The target is a DUF721 domain-containing protein from Flavobacteriales, or possibly one domain of it: MGKRDSNMSSLEDSIKRLLKAYKLSDKMIEIDVVKAWPEVMGPLIASKTEEVFLKDSVLLVRLNSSALRQELSYGKPQIIKNMNLYLGHNHIKDVILK

The starting binder is a nanobody of 121 residues: QVQLVETGGGSVQAGDSLTLSCAASERSVFKHRIGWYRQVPGKEREPVAALFTLIDIPNYADSVEGRFTISRDNAKNTMYLRMSSLKPEDTAVYYCAALNLGGKDGSVWYWGQGTQVTVSS

Computed backbone of the complex, before any changes:
Amino acid sequence: MGKRDSNMSSLEDSIKRLLKAYKLSDKMIEIDVVKAWPEVMGPLIASKTEEVFLKDSVLLVRLNSSALRQELSYGKPQIIKNMNLYLGHNHIKDVILK
Amino acid sequence: QVQLVETGGGSVQAGDSLTLSCAASERSVFKHRIGWYRQVPGKEREPVAALFTLIDIPNYADSVEGRFTISRDNAKNTMYLRMSSLKPEDTAVYYCAALNLGGKDGSVWYWGQGTQVTVSS
């Protein structure tokens, strides 16, 4: 009985450590993505960017120019490719421009 | 030995037009993002215009939008900055630049040596 209870407690601790590591990893990935946006897109587009974040592998970008938002919408595949190339992994599956 | 070479700078009067050219020594230099920067003595270099080469979407600093046009000729490995309605505050050394992406440590910047543009009243 104690062995089974001990195994469940140890498994819970291991799961908690894994979840904490995943949460830290996810946060580091988002930080890297947010930092990558101005490097990949350049300072002029960055100056028209109000928010950048990553949720469920979707890059969400809010721009303060509707004309720029429309222009960039034609280039979403290249934005994704360039961002993932810079990041070194395929962290981004889609881009939503607001 | 990759080089960017600017040409077309000079002295003009306010209201005039001027076209800058930036020739790249290799086709691969204009791979991802290209653009123009300018620097007034005593100030930091500032971005003027940029272009994503695969999608050809230009973007501009607010101070030059509507007056300047960035473009490229892929066959000649050359990009251009057509500057119209020039003002004395456009006086600066203009640099062309290219960024080749390859990851945080593998991305490479190429810069030209600069060309002077002087706009008199």

The site is largely helical and joins two stretches of the target, Pro38 to Lys48 and Glu71 to Gly88. The binder's CDR1 meets the surface around Val40 and Leu85, CDR2 extends from Leu44 and Ile45 to Gln78, and CDR3 reaches Val40, Asn82, Leu85 and Tyr86. Numbering is sequential along each chain and follows no antibody scheme. All structures and rankings here come from computation, and none from laboratory measurement. Each variant is compared with the baseline, the best design so far, and mutations are always in the binder.

The first variant changes Asp105 to Gly, at a CDR3 position with no stable target contact. It ranks better and becomes the baseline. Gly105 forms a main-chain hydrogen bond with the backbone of target Tyr86, perhaps because glycine frees the loop to approach it.

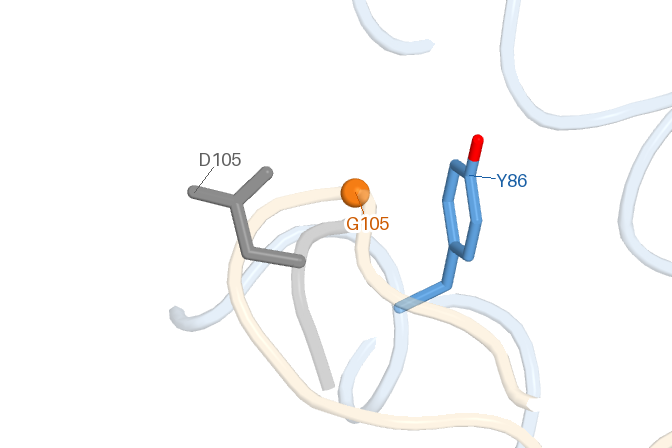
Asp105 to Gly near target Tyr86, with the old binder laid onto the new pose (old side chain gray, new orange, target residues blue). The close-ups each come from a single predicted structure, whose polar contacts are dashed; the discussion ignores those that don't recur across predictions.

Arg33 to Asp is paired with Gly102 to Asn. In CDR1, Arg33 hydrogen-bonds to the backbone of target Glu39 and Val40 and lies against Met41 and Gly42, while Gly102 in CDR3 grazes Leu85 and Tyr86. The pair ranks far worse, and the binder cannot be placed reliably. An aspartate side chain cannot donate arginine's hydrogen bonds, a plausible cause, although Asn102 may contribute.

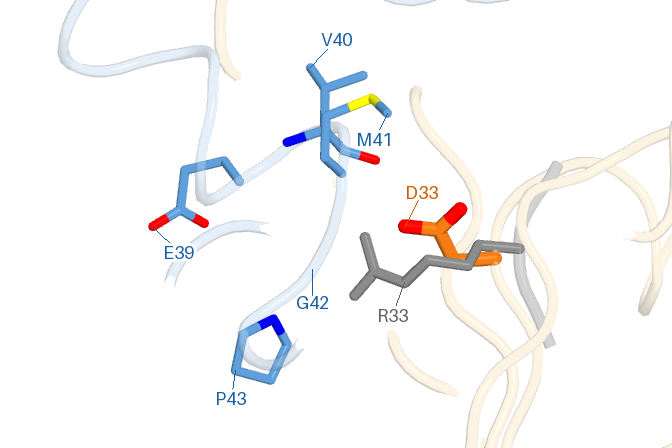
Arg33 to Asp beside target Glu39 through Pro43.

In CDR2, Ile55 to Leu alters a side chain resting on target Gly75 and Gln78. The ranking hardly moves, and the baseline stands. Leucine touches the same residues, as might be expected of an isomer.

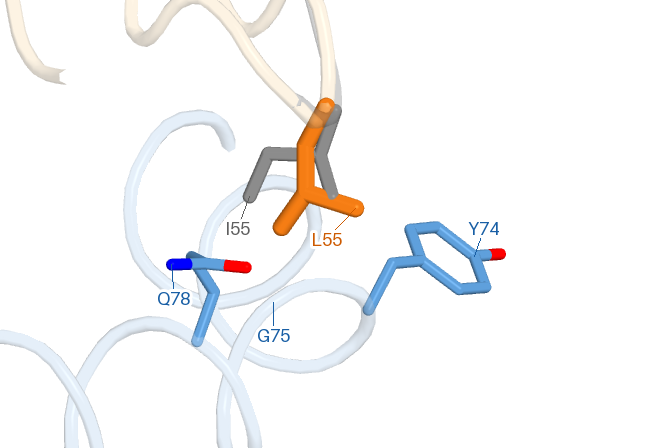
Ile55 to Leu with target Tyr74, Gly75 and Gln78.

Leu101 to Gln replaces the CDR3 side chain lodged against target Val40, Asn82 and Leu85. This variant ranks far worse. No dependable complex emerges, possibly because a polar amide suits this mostly nonpolar patch poorly.

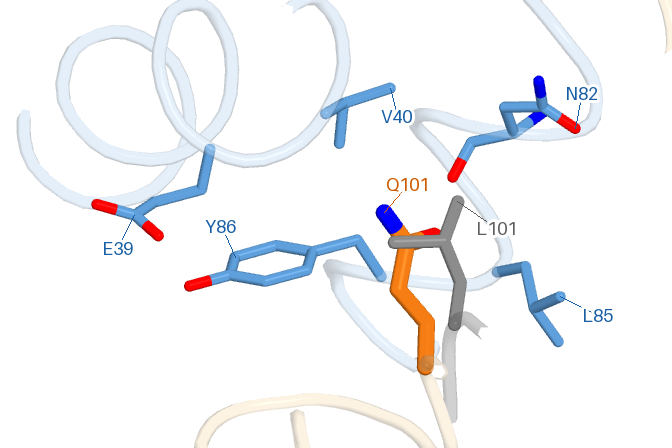
Leu101 to Gln among target Val40, Asn82, Leu85 and Tyr86.

Leu101 to Val offers the same patch a smaller hydrocarbon. It too ranks far worse, with the binder's position uncertain. Nonpolar character alone appears insufficient, and the shorter valine may lack the necessary reach.

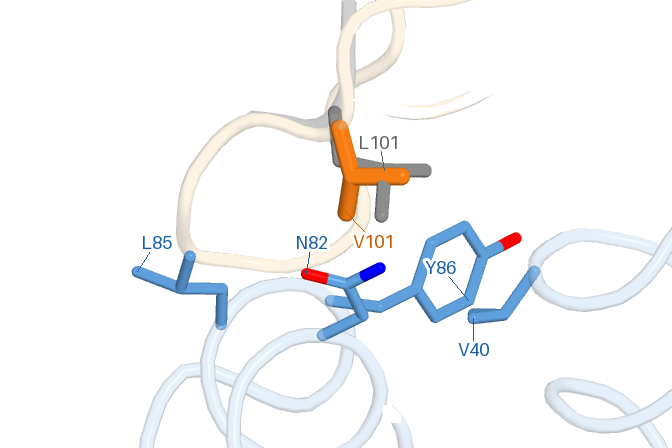
Leu101 to Val facing target Val40, Asn82, Leu85 and Tyr86.

Further along CDR3, Lys104 to Pro changes a residue whose backbone hydrogen-bonds to that of target Tyr86. The variant ranks worse. Proline rests against target Leu87, but the bonds to Tyr86 from both position 104 and Gly105 disappear. Its ring restricts the backbone and leaves no amide hydrogen, either of which could upset this pairing.

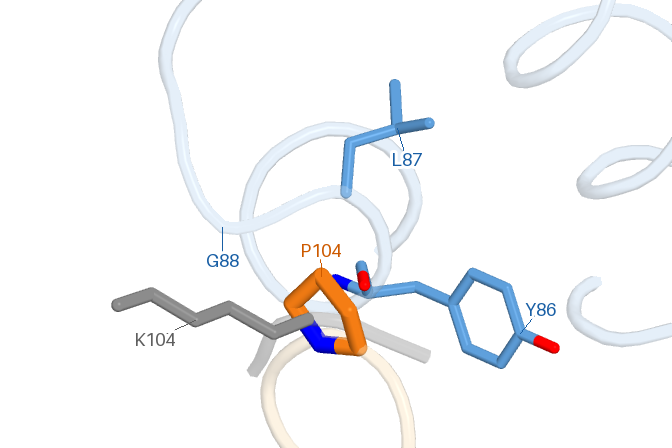
Lys104 to Pro near target Tyr86, Leu87 and Gly88.

Arg33 to Gly, together with Gly102 to Ser, removes the side chain bonded to target Glu39 and Val40 and adds a small one near Leu85 and Tyr86. The result ranks far worse and lacks a trustworthy bound arrangement. Loss of the arginine is a likely reason, though the two effects are not separated.

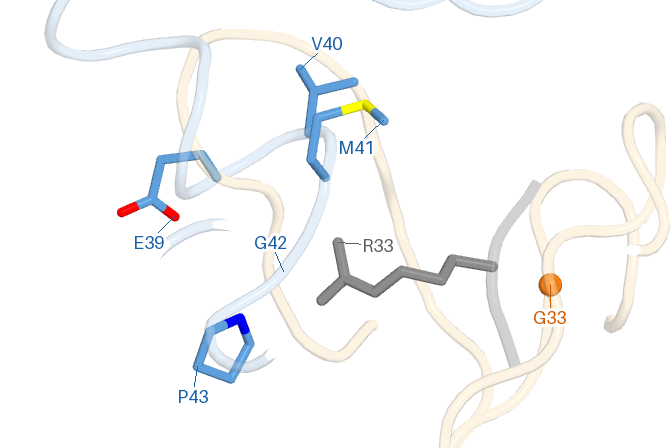
Arg33 to Gly, laid onto the earlier design's pose, beside target Glu39 through Pro43.

The next variant combines Phe52 to Tyr with Leu101 to Ser. Phe52 in CDR2 contacts target Met41 and Ile45, and Leu101 covers Val40, Asn82 and Leu85. Together they rank far worse, leaving the interface unresolved. The earlier results at position 101 make serine a suspect, but the tyrosine hydroxyl cannot be cleared.

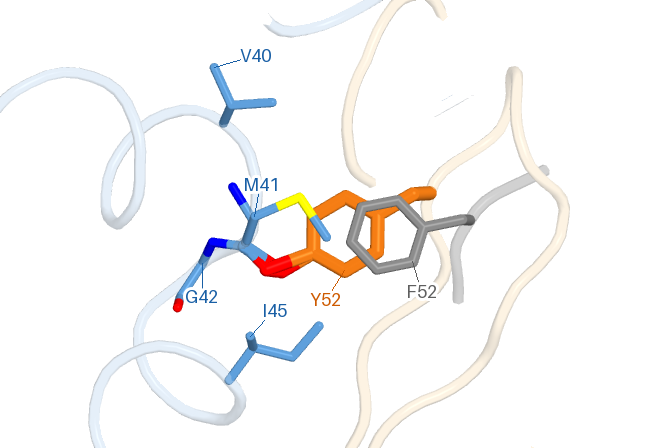
Phe52 to Tyr with target Val40, Met41, Gly42 and Ile45.

Ile55 to Phe brings an aromatic ring to the contact with target Gly75 and Gln78. It ranks about level with the baseline and is not kept. Phe55 additionally reaches target Pro77, and the backbones of binder residues 54 and 55 hydrogen-bond to Gln78, but binder Ile57 loses target Leu72. These changes may cancel out.

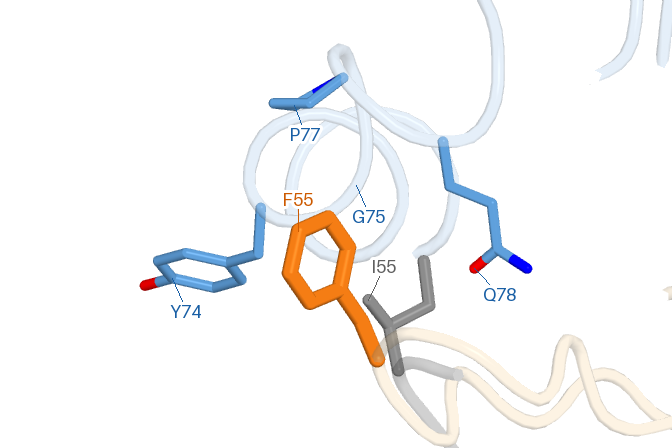
Ile55 to Phe against target Gly75, Pro77 and Gln78.

Asn59 to Val concerns a polar CDR2 residue lying on target Leu44 and Ile45. The variant ranks better, and Val59 is carried forward. Its partners are unchanged, so the gain probably comes from matching two aliphatic side chains with a third, in place of an amide that is costly to shield from water.

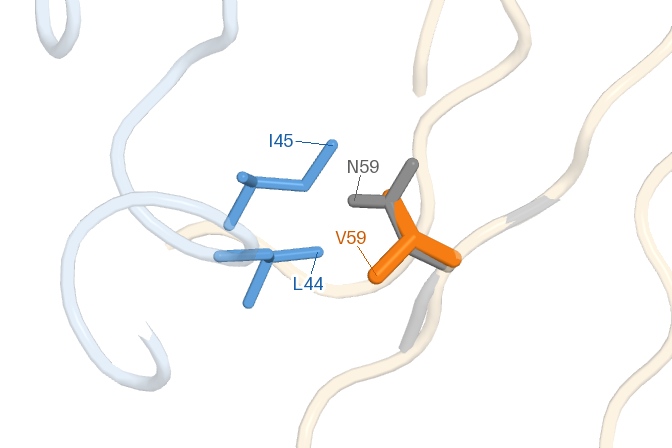
Asn59 to Val beside target Leu44 and Ile45.

On this baseline, Ile55 to Leu is tried again at the contact with target Gly75 and Gln78. Now it ranks far worse, and no reliable placement is found. The contacts do not explain why a previously neutral mutation fares so differently alongside Val59.

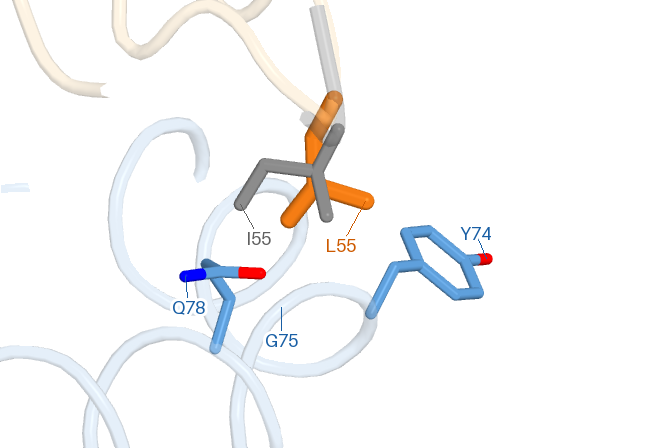
Ile55 to Leu near target Tyr74, Gly75 and Gln78.

Leu101 to Phe enlarges the side chain facing target Val40, Asn82 and Leu85. It ranks far worse, even though the ring retains these partners and adds Tyr86. The contacts alone give no reason, but a flat, bulky ring may fit less comfortably than leucine.

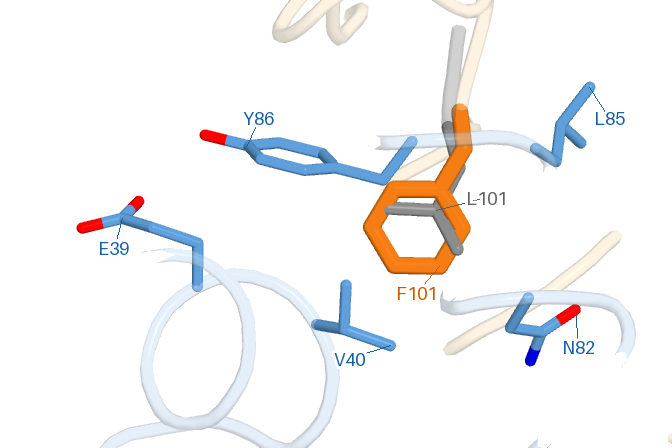
Leu101 to Phe among target Val40, Asn82, Leu85 and Tyr86.

Arg33 to Lys preserves the positive charge directed at the backbone of target Glu39 and Val40. The ranking is far worse, and the modelled complex is unreliable. This single mutation suggests that charge is not enough, and that arginine's broad guanidinium group, with its several hydrogen-bond donors, matters.

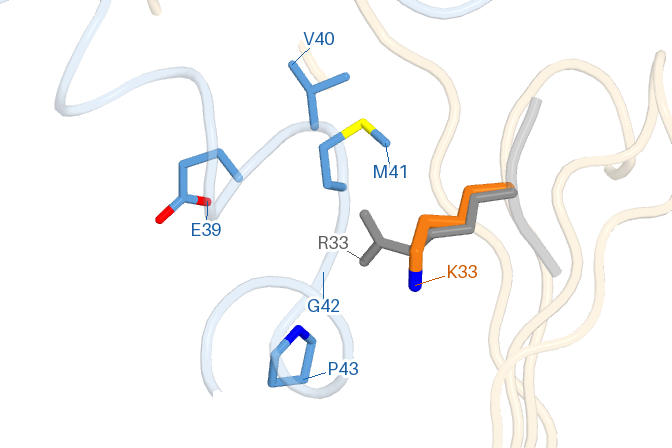
Arg33 to Lys alongside target Glu39 through Pro43.

Arg33 to Phe and Leu54 to Phe put rings at that same backbone contact and at a CDR2 position touching target Gln78. This combination ranks far worse and yields no credible pose. Phenylalanine cannot reproduce arginine's hydrogen bonds, which may be sufficient explanation, although bulk at position 54 could also count.

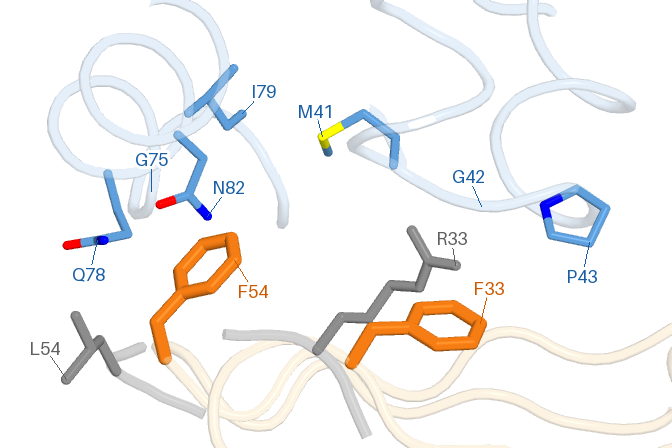
Arg33 to Phe and Leu54 to Phe with target Met41, Gly42, Gln78 and Asn82.

Leu101 to Asp introduces a negative charge next to target Val40, Asn82 and Leu85. The variant ranks far worse, with no well-defined interface. Burying a carboxylate against valine and leucine is probably too costly.

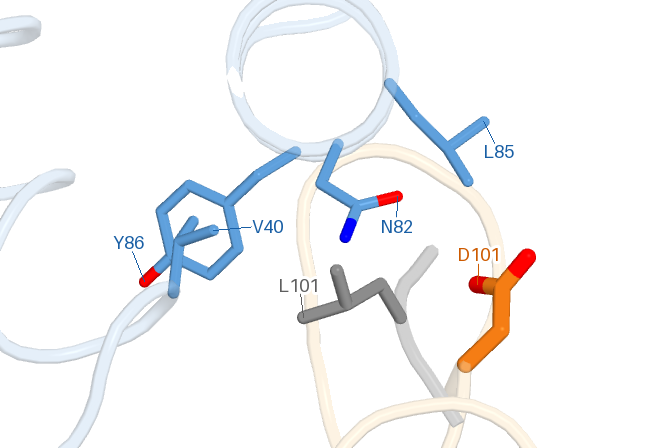
Leu101 to Asp facing target Val40, Asn82, Leu85 and Tyr86.

In CDR1, His32 to Tyr changes a residue that now only brushes target Asn82 and Leu85. It ranks far worse, and the binder's placement becomes doubtful. Such light contacts do not account for the drop, though the larger ring may lack room.

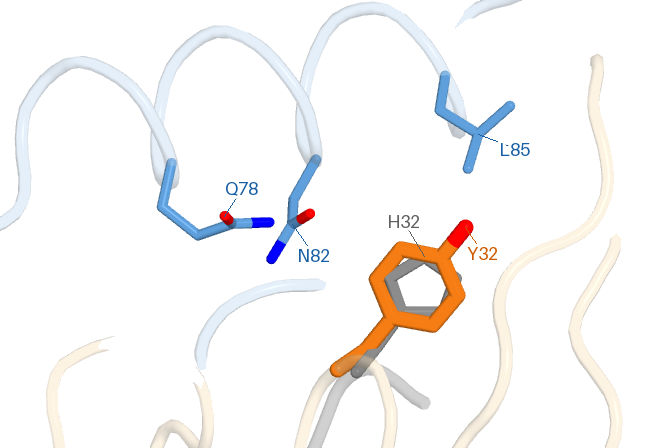
His32 to Tyr near target Gln78, Asn82 and Leu85.

Ser107 to Val modifies a CDR3 residue in marginal contact with target Tyr86. This variant ranks better and takes over as the baseline. Valine settles against Tyr86, presumably because its methyl groups offer the aromatic ring more nonpolar surface than serine does.

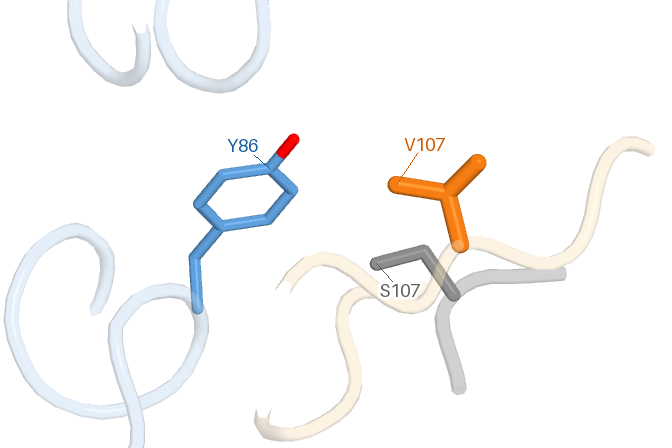
Ser107 to Val beside target Tyr86.

Phe52 to Leu and Leu54 to Asp arrive together in CDR2, where Phe52 lies on target Met41 and Ile45 and Leu54 on Gln78. The pair ranks better, and both are retained. Leu52 keeps the same partners, Asp54 stays against Gln78 while hydrogen-bonding to it and to Asn82, and binder Val59 gains contact with target Lys48. A carboxylate is a natural acceptor for these two amides, which may explain the gain, but neither mutation is tested alone.

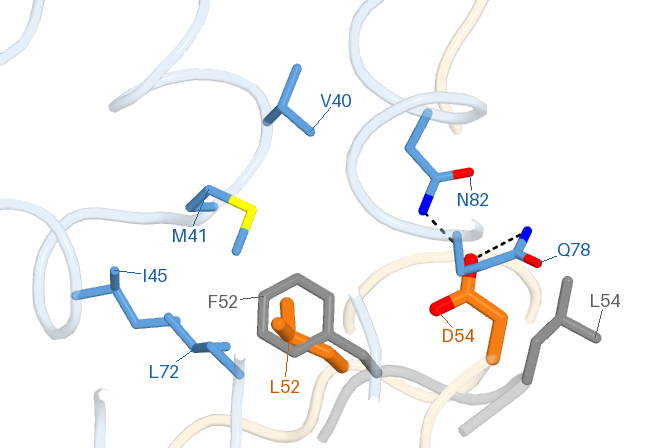
Phe52 to Leu and Leu54 to Asp with target Met41, Ile45, Gln78 and Asn82.

In CDR3, Leu99 to Phe accompanies Val108 to Thr. Leu99 just reaches target Glu39, whereas Val108 has no persistent partner. The ranking is essentially unchanged, so neither is adopted. Phe99 leans on Glu39, and Thr108 still makes no lasting contact. Binder Leu101 gains target Tyr86 and binder Lys104 forms a backbone hydrogen bond with target Leu85, but binder Leu52 loses target Met41, perhaps offsetting these additions.

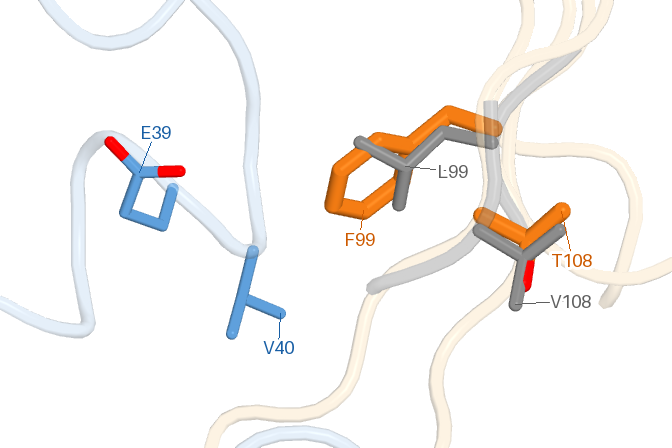
Leu99 to Phe and Val108 to Thr with target Glu39 and Val40.

The best design overall carries Phe52 to Leu, Leu54 to Asp, Asn59 to Val, Asp105 to Gly and Ser107 to Val. It ranks far better than the starting nanobody, and its interface is predicted with confidence.

Its sequence is: QVQLVETGGGSVQAGDSLTLSCAASERSVFKHRIGWYRQVPGKEREPVAALLTDIDIPVYADSVEGRFTISRDNAKNTMYLRMSSLKPEDTAVYYCAALNLGGKGGVVWYWGQGTQVTVSS

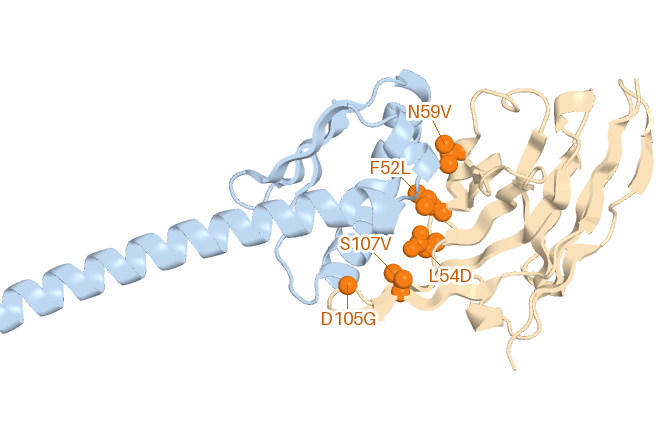
The whole final complex, with the target pale blue, the binder pale orange and side chains that differ from the start as orange spheres.

Against this target, the predictions favor a binder anchored by Arg33, bonded to the backbone of target Glu39 and Val40, and by Leu101, fitted against Val40 and Asn82. In CDR2 they favor aliphatic residues over target Met41, Leu44 and Ile45, with valine at 59 and leucine at 52, the latter tested only together with an Asp54 facing target Gln78 and Asn82. Around target Tyr86, they favor glycine at 105, backbone hydrogen bonds from positions 104 and 105, and a small nonpolar side chain at 107. Binder Ile55, Ile57 and Pro47 supply further packing, and binder Asp62 forms a salt bridge with target Lys48.

The predictions disfavor replacing binder Arg33, even with lysine, and making Leu101 smaller, aromatic, polar or charged. They also count against proline at 104 and tyrosine at 32, while substitutions at Ile55 are neutral at best. Added contacts do not by themselves improve the ranking, which appears to depend on how well each residue's shape and polarity suit the surface it meets.